# Fitting an antibody to a staphylococcal EIIA domain

The target is the EIIA type-1 domain of the glucoside-specific EIICBA component of the *Staphylococcus aureus* phosphotransferase system. Its site combines hydrophobic strand and loop surfaces with histidines and acidic residues.

Target sequence: DQVFAGKMMGDGVGFIPEKGEIVAPFDGTVKTIFPTKHAIGLESESGVEVLIHIGIDTVKLNGEGFESLINVDEKVTQGQPLMKVNLAYLKAHAPSIVTPMIITN

Starting antibody Fv: VH: QVQLVQSGAEVKKPGSSVKVSCKASGYTFTDYAISWVRQAPGQGLEWIGGIMLFLDKTNYNAKFQGRVTITVDKSTTTAYMELSSLRSEDTAVYFCARGHDGGYLLTMDVWGQGTTVTVSS VL: DIQMTQSPSSLSASVGDRVTITCKASQSIIVLLAWYQQKPGKAPKFLIYAASTLYSGVPDRFSGSGSGTDFTLTISSLQPEDFATYFCQQALSLSPTFGQGTKLEIK

Here is the predicted structure of the unmutated complex.
Amino acid sequence: DQVFAGKMMGDGVGFIPEKGEIVAPFDGTVKTIFPTKHAIGLESESGVEVLIHIGIDTVKLNGEGFESLINVDEKVTQGQPLMKVNLAYLKAHAPSIVTPMIITN
Amino acid sequence: QVQLVQSGAEVKKPGSSVKVSCKASGYTFTDYAISWVRQAPGQGLEWIGGIMLFLDKTNYNAKFQGRVTITVDKSTTTAYMELSSLRSEDTAVYFCARGHDGGYLLTMDVWGQGTTVTVSS
Amino acid sequence: DIQMTQSPSSLSASVGDRVTITCKASQSIIVLLAWYQQKPGKAPKFLIYAASTLYSGVPDRFSGSGSGTDFTLTISSLQPEDFATYFCQQALSLSPTFGQGTKLEIK
Repeated sequence: DQVFAGKMMGDGVGFIPEKGEIVAPFDGTVKTIFPTKHAIGLESESGVEVLIHIGIDTVKLNGEGFESLINVDEKVTQGQPLMKVNLAYLKAHAPSIVTPMIITN
Repeated sequence: QVQLVQSGAEVKKPGSSVKVSCKASGYTFTDYAISWVRQAPGQGLEWIGGIMLFLDKTNYNAKFQGRVTITVDKSTTTAYMELSSLRSEDTAVYFCARGHDGGYLLTMDVWGQGTTVTVSS
Repeated sequence: DIQMTQSPSSLSASVGDRVTITCKASQSIIVLLAWYQQKPGKAPKFLIYAASTLYSGVPDRFSGSGSGTDFTLTISSLQPEDFATYFCQQALSLSPTFGQGTKLEIK
């Protein structure tokens, strides 16, 4: 499960993953999976759009350490796993595993 | 080379509008954000707004909401910032900057050279 | 809105000195902090992101530290080209904000 490391900041929060899974924060629909899998865009049933950016500078990993468990346009429920993440690999190759979660609308 | 090149200096009267361009080159334009930041003479940096191109989302500093419009032309890899109803306190250097994906979407790793906008009667 | 407060607002130092500039956030930004260097008449230059990671091409005399609300930029041995104004910036929210700046002058 994810652990919040920061406070709500207007339109977003940051957290530090404890497990190798990023889960849906609400019921909704997957809108975007970046080609390098380091970021996922979701839309809630009420129309709130959120970007989950896994770690810092993780685009440079070019997909290594990430395994998508979902597809674009897939409906998801709160707590449903979205992405498997090799935390040891990310900790070794990225500046931080802190994961911003930001409201984008 | 990643580069942002801005349009030239402008002198404007109060009540008018200015539109500053920012031509990007040397990278995949739609993969990054573009922010606009201004700096009044002798003052610090103030974020005006930005566009997250891969999300097609535009955000504005509430201070400027209703007076600023940020647009892009993807075919020419050019971003624009238009500020209307100009006042003397809008006199500043206006910068465009690219969002650095590695740091986070709204950090600014490459900056344009700046466009001086002077508002005087 | 997250306020970023830098200190000192200005300082004078000699070439070779170790210089420390601090930045405080009004609420936790975790490690989502950037530092910029700006010389007169020039655009800001990206120095540090994620609180402590040097941007490509930045000399290793620059370092950053901190998390939560308290952050520090350090120049371990000041060089003549380091005279500039330094800004911190929070990158947690969709409305990034900058510190007021710290002007570094040569003695």

Numbering runs sequentially along each chain. All structures are predicted, and effects on binding are judged from their computed interface scores rather than measured.

At the start, heavy-chain Tyr104 in CDR-H3 lies against target His53, Pro100 and Ile102, while CDR-H2 meets target Phe34, Glu49 and Leu51. The light chain's contacts include target Met9, Ile56, Asp57 and Pro95. Each variant is built on and compared with the incumbent, the best design so far.

## CDR-L1 and the heavy-chain loops

Light-chain p.Gln27Phe is predicted to be neutral, so the starting design remains the incumbent. In CDR-L1, the glutamine rests on target Met9, whereas the phenylalanine meets target Lys7. Light-chain Leu92 also leaves Met9, for target Gly12 and Val13. The contacts seem to move without improving.

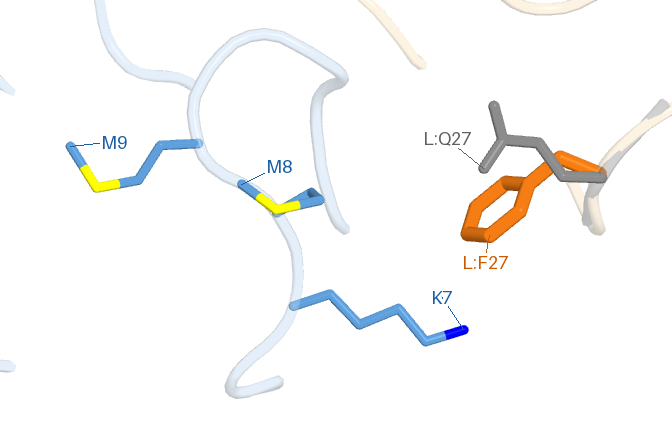
Light-chain p.Gln27Phe, with the old side chain gray, the new one orange, and target Lys7, Met8 and Met9 blue. Each close-up shows one of several predicted models, with close polar atoms joined by dashes; the description keeps to bonds found in a majority of the models.

Heavy-chain p.Phe29Leu with p.Gly99Val comes out behind in the prediction. Neither original residue, in CDR-H1 and CDR-H3 respectively, holds a consistent target contact, and the variant cannot be placed reliably. Altered loop support is possible, but the contacts offer no explanation.

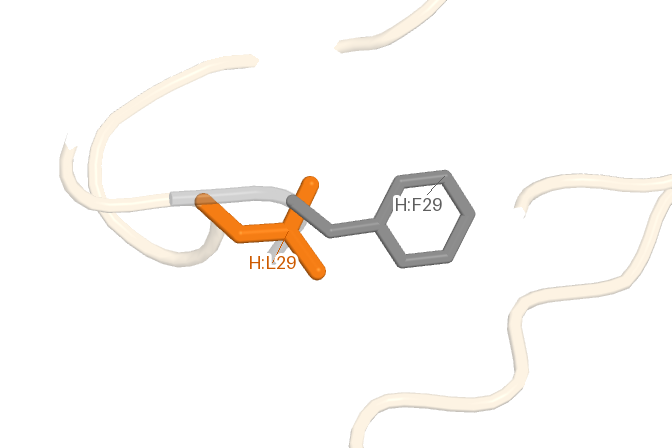
Heavy-chain p.Phe29Leu, with no target residue near enough to draw.

A variant combining heavy-chain p.Tyr104Val with light-chain p.Leu32Tyr and p.Leu94Asn is inferior by the score. The original side chains together cover a largely hydrophobic stretch including target Ile56, Pro100 and Ile102. Changing their size and polarity may spoil that fit, though no dependable pose emerges and no single swap can be blamed.

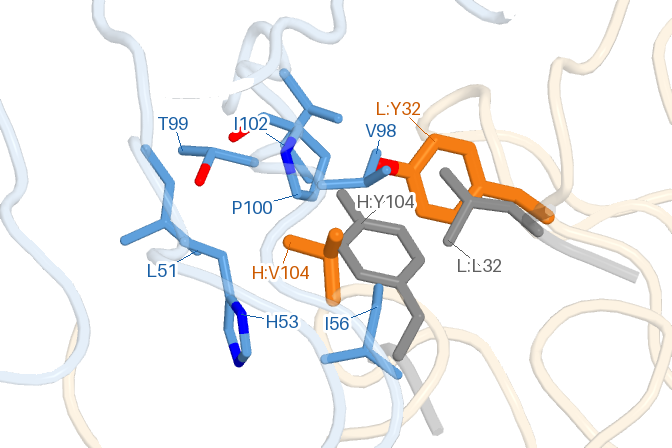
Heavy-chain p.Tyr104Val and light-chain p.Leu32Tyr near target His53, Ile56, Pro100 and Ile102.

Heavy-chain p.Phe54Met with p.Asp101Glu comes out level and is not kept. The CDR-H2 methionine retains the contact with target Phe34 and adds Pro35. In CDR-H3, the aspartate only grazes the target, whereas the longer glutamate hydrogen-bonds to target His53 and the Asp57 backbone. Its charge also lies near that of Asp57, which may offset the gain.

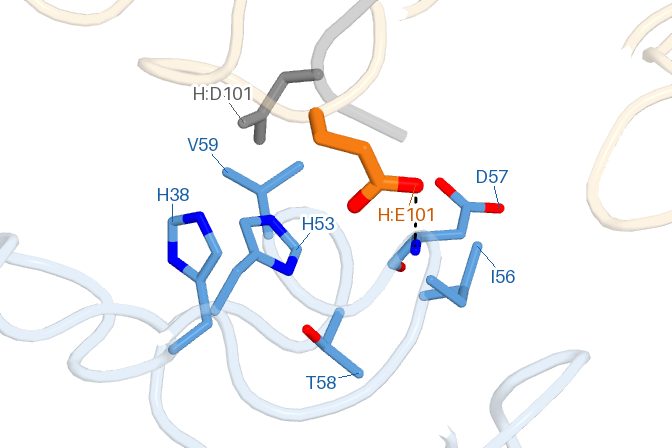
Heavy-chain p.Asp101Glu beside target His38, His53, Asp57 and Val59.

Light-chain p.Gln27Trp ties with the incumbent by the score. Tryptophan keeps the contact with target Met9, leans on target Lys7 and hydrogen-bonds to its backbone. Elsewhere, gains come with losses, including the contact of heavy-chain Leu55 with target Leu51. Glutamine stays.

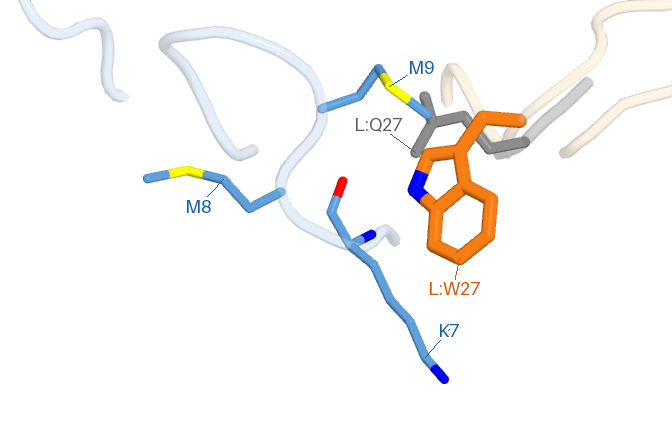
Light-chain p.Gln27Trp beside target Lys7, Met8 and Met9.

Pairing heavy-chain p.Tyr104Leu with light-chain p.Thr53Phe is predicted to be neutral, and neither is retained. The leucine keeps target His53 but exchanges Pro100 and Ile102 for Leu51. In CDR-L2, phenylalanine meets target Pro95 just as threonine does. One nonpolar arrangement apparently substitutes for another.

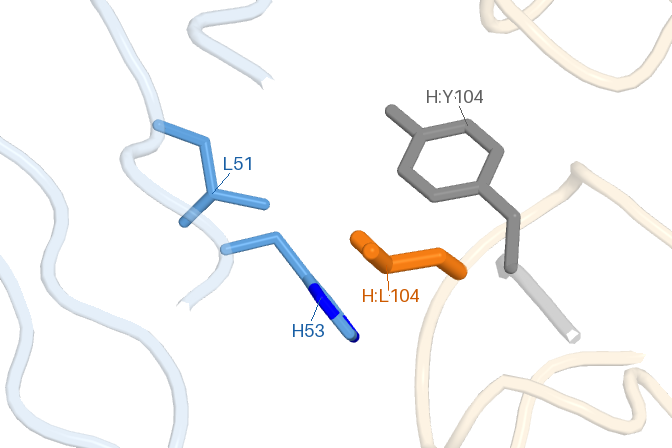
Heavy-chain p.Tyr104Leu near target Leu51 and His53, with the old binder overlaid on the new pose.

## CDR-H3 and the surface around target Asp57

Heavy-chain p.Asp101Leu and p.Tyr104Trp, together with light-chain p.Tyr49Arg, are predicted to be deleterious. The swaps remove a charge near target His53, enlarge the ring against it, and replace a framework tyrosine that hydrogen-bonds to target Asp57. With no trustworthy model of the complex, the new contacts are unknown.

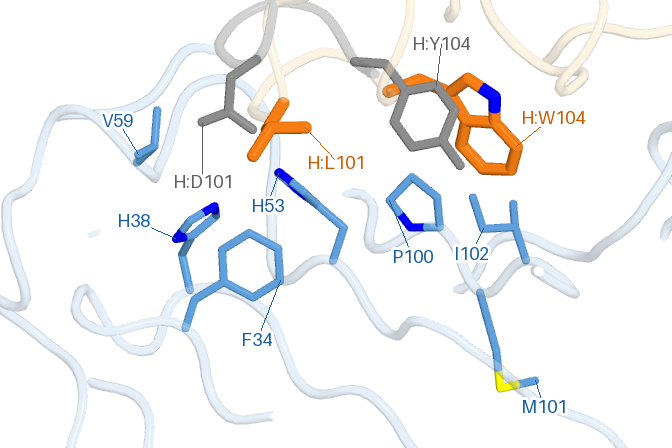
Heavy-chain p.Asp101Leu and p.Tyr104Trp near target His38, His53, Pro100 and Ile102.

Heavy-chain p.Gly102Pro is superior by the score and becomes the incumbent. Glycine has no lasting contact, whereas proline sits against target Val59 and makes a backbone hydrogen bond to target His38. Heavy-chain Leu106 also gains target Ile102. Because proline restricts backbone rotation, it may hold CDR-H3 in a suitable shape while adding nonpolar surface.

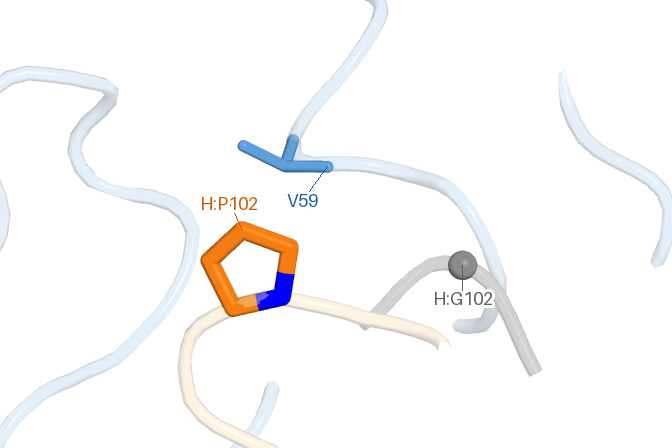
Heavy-chain p.Gly102Pro beside target Val59, with the old binder overlaid on the new pose.

On its own, light-chain p.Tyr49Arg falls far behind in the prediction. Tyrosine lies against target Ile56 and Asp57 and hydrogen-bonds to the latter, while the arginine variant has no reliable placement. An opposite charge looks attractive beside aspartate, but the ring's shape and hydroxyl probably matter more here.

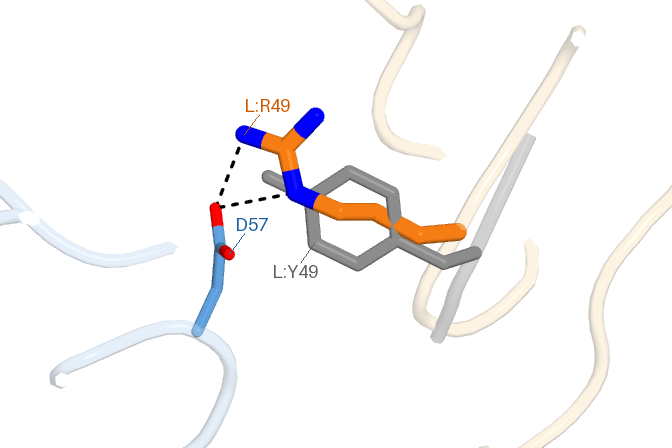
Light-chain p.Tyr49Arg beside target Asp57, with the old binder overlaid on the new pose.

Heavy-chain p.Asp101Glu with p.Leu105Pro comes out ahead in the prediction, and both carry forward. Glutamate preserves the hydrogen bond to target His53, touches Val59 and bonds to the backbone of target Asp57 and Thr58, although the like-charge proximity persists. Proline reaches target Ile102, where leucine has no regular partner. The glutamate also appears in an earlier neutral pair, so the gain may depend on its neighbours.

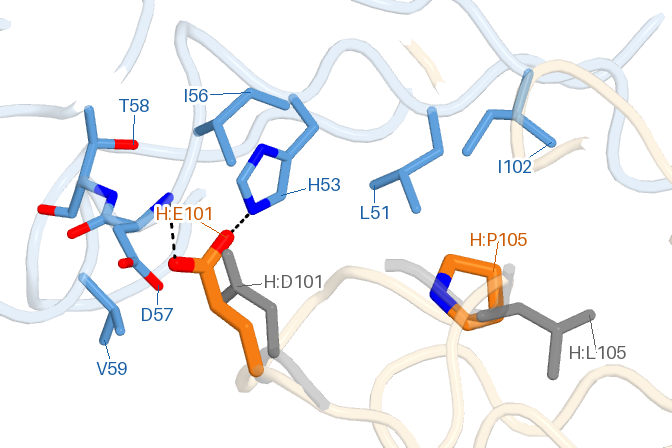
Heavy-chain p.Asp101Glu and p.Leu105Pro with target His53, Asp57, Thr58, Val59 and Ile102.

By the score, heavy-chain p.Leu106Tyr is inferior. Both side chains touch target Ile102, but other contacts disappear, including heavy-chain Asn59's hydrogen bond to the target Thr104 backbone and light-chain Val31's contact with target Val98. The larger ring may nudge the surrounding interface out of position.

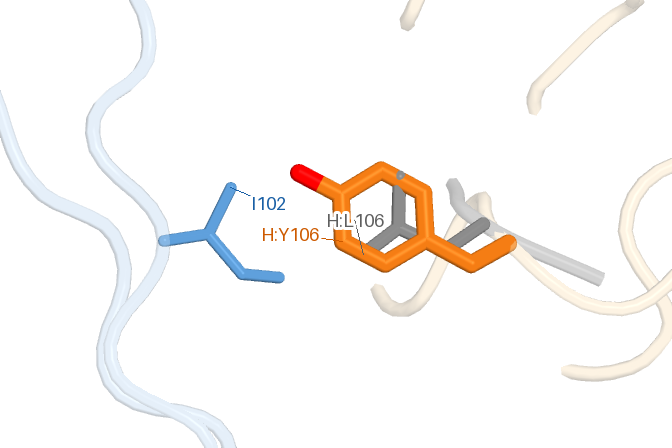
Heavy-chain p.Leu106Tyr beside target Ile102.

## The light-chain loops and CDR-H2

Heavy-chain p.Glu101Thr with light-chain p.Ile30Tyr and p.Leu32Val is predicted to be strongly deleterious. No credible pose results. Threonine is probably too short for the glutamate's hydrogen bonds, while the CDR-L1 swaps reshape side chains lying on target Gly14, Ile56, Val98 and Pro100. Any of these changes could contribute.

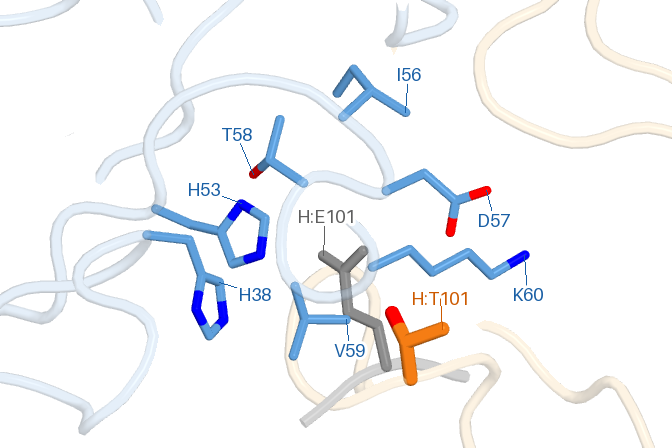
Heavy-chain p.Glu101Thr near target His38, His53, Asp57 and Thr58.

Light-chain p.Ser95Pro leaves the score about unchanged and is not adopted. Neither residue at this CDR-L3 position engages the target consistently, and contact with target Ile56 passes from light-chain Leu32 to light-chain Ala50. Adding a loop proline is evidently not enough in itself.

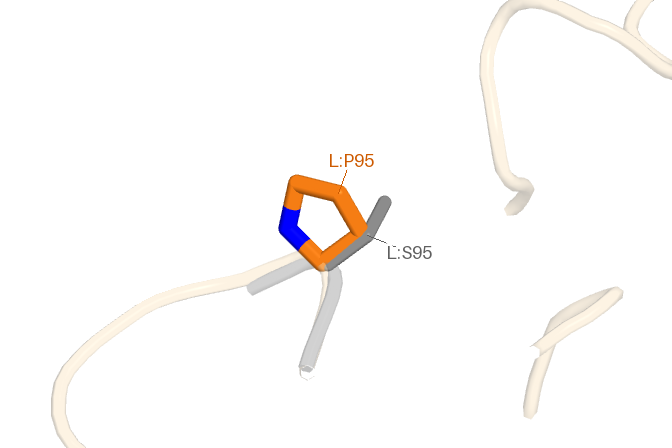
Light-chain p.Ser95Pro, with no target residue within drawing range.

Heavy-chain p.Met52Ile with light-chain p.Ile30Asp and p.Leu94Tyr is predicted to be beneficial, giving a new incumbent. The new isoleucine and tyrosine keep their predecessors' partners, target Thr104 and Ile102 respectively. Aspartate trades target Gly14 and Val98 for Val13. Heavy-chain Asp31 and Pro102 gain target Phe34, while light-chain Leu32 loses target Ile56. This suggests a small reseating, and the credit belongs to the swaps as a group.

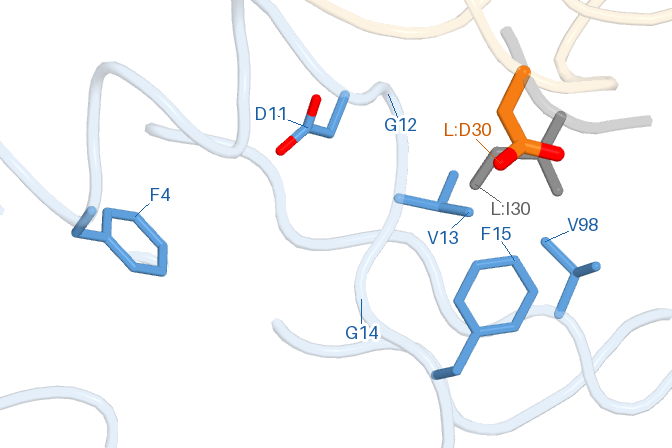
Light-chain p.Ile30Asp near target Gly12, Val13, Gly14 and Val98.

Heavy-chain p.Lys57Tyr with light-chain p.Thr53Trp is far inferior by the score. The CDR-H2 lysine's salt bridge to target Glu49 gives way to a hydrogen bond and packing, while tryptophan adds a bond to the target Pro95 backbone. Heavy-chain Leu55 loses target Leu51, and heavy-chain Glu101 loses target Val59. Lost charge pairing, extra bulk or both may be responsible.

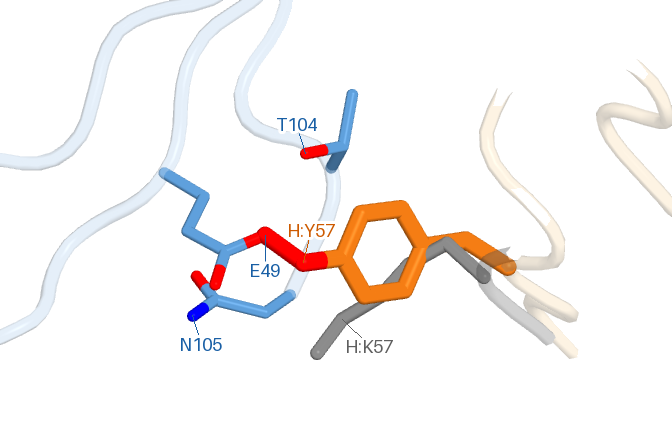
Heavy-chain p.Lys57Tyr beside target Glu49, Thr104 and Asn105.

## The CDR-L1 edge and the surface around target Phe34

Light-chain p.Ser28Arg comes out slightly behind in the prediction. Serine has no stable contact, and arginine merely brushes target Met9. Other light-chain residues gain hydrogen bonds to target Asp11, but heavy-chain Glu101 loses its bond to target His53 and light-chain Thr53 leaves target Pro95, perhaps a marginally poor exchange.

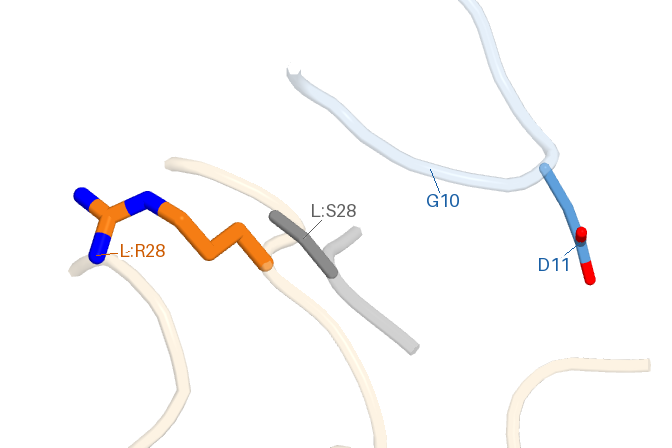
Light-chain p.Ser28Arg near target Gly10 and Asp11.

Heavy-chain p.Phe54Met and p.Pro102Tyr with light-chain p.Asp30Leu fall far behind in the prediction. Methionine keeps target Phe34 but not Leu51, and leucine exchanges target Val13 for Gly14 and Val98. Tyrosine still touches target Phe34 and Val59, but rests against His38 without the proline's backbone hydrogen bond. A changed CDR-H3 shape is a plausible cause, though not an isolated one.

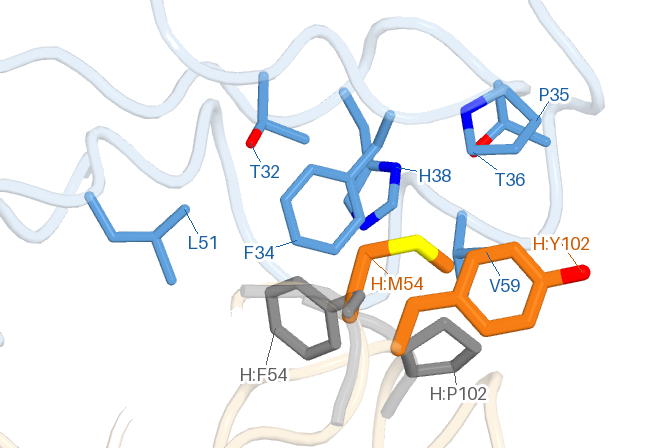
Heavy-chain p.Pro102Tyr and p.Phe54Met near target Phe34, His38, Leu51 and Val59.

The predicted effect of light-chain p.Ile29His is neutral, so the incumbent stands. Neither residue makes a persistent target contact. The heavy-chain Lys57 salt bridge and the bond from heavy-chain Glu101 to target His53 both vanish at no evident cost, a caution against explaining other outcomes by either contact alone.

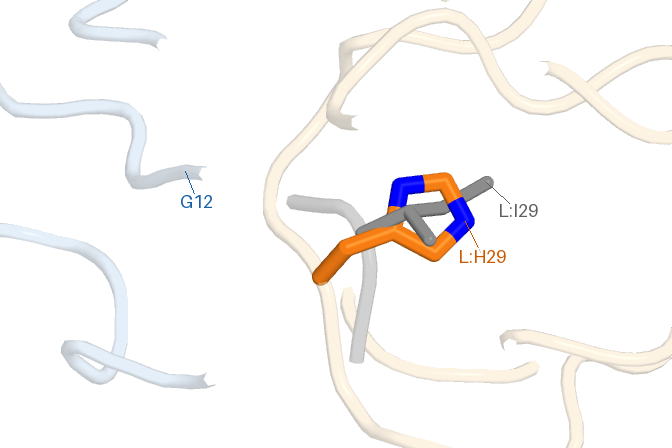
Light-chain p.Ile29His near target Gly12.

Heavy-chain p.Pro102Gly with p.Pro105Phe is predicted to be strongly deleterious. The prolines together cover target Phe34, Leu51, Val59 and Ile102, and the variant finds no convincing pose. Glycine adds flexibility and phenylalanine adds bulk, so CDR-H3 may lose its fit.

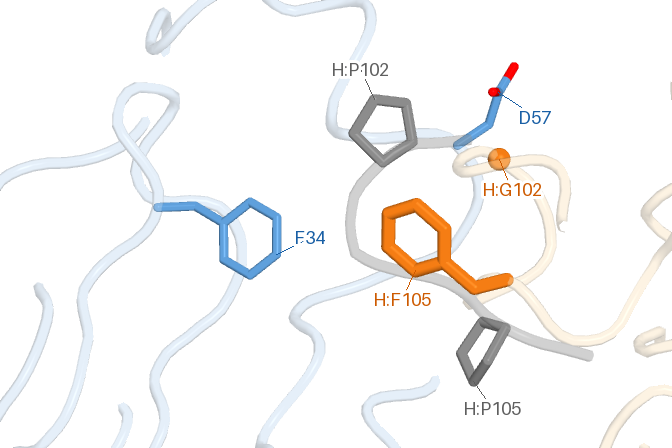
Heavy-chain p.Pro102Gly and p.Pro105Phe near target Phe34 and Asp57, with the old binder overlaid on the new pose.

## The whole interface

The best design overall carries heavy-chain p.Met52Ile, p.Asp101Glu, p.Gly102Pro and p.Leu105Pro, with light-chain p.Ile30Asp and p.Leu94Tyr. It is far superior to the start by the score, and its interface is predicted with moderate confidence.

Final sequence: VH: QVQLVQSGAEVKKPGSSVKVSCKASGYTFTDYAISWVRQAPGQGLEWIGGIILFLDKTNYNAKFQGRVTITVDKSTTTAYMELSSLRSEDTAVYFCARGHEPGYPLTMDVWGQGTTVTVSS VL: DIQMTQSPSSLSASVGDRVTITCKASQSIDVLLAWYQQKPGKAPKFLIYAASTLYSGVPDRFSGSGSGTDFTLTISSLQPEDFATYFCQQALSYSPTFGQGTKLEIK

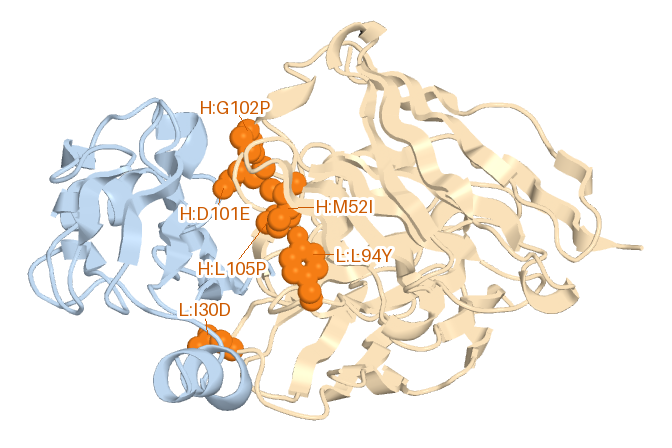
The final complex, with the target pale blue, the binder pale orange and the side chains that differ from the start as orange spheres.

The predictions favor a CDR-H3 that combines a restrained backbone with polar reach. Proline at heavy-chain 102, beside target Phe34, His38 and Val59, has the clearest support because it helps as a lone swap. Heavy-chain Glu101 and Pro105 are favored as a pair, the former bonding to target His53 and the Asp57–Thr58 backbone, the latter covering target Leu51 and Ile102. Heavy-chain 104 appears to suit tyrosine or leucine against target His53.

Around that loop, the predictions favor keeping light-chain Tyr49 against target Ile56 and Asp57, and heavy-chain Leu106 against target Ile102. With less direct evidence, they support nonpolar residues at heavy-chain 54 and 55, heavy-chain Lys57 opposite target Glu49, and heavy-chain Ile52 together with light-chain Asp30 and Tyr94.

They disfavor arginine at light-chain 49, tyrosine at heavy-chain 106 and combinations that remove heavy-chain Pro102. The aromatic or basic side chains tried at light-chain 27 to 29 bring no predicted gain.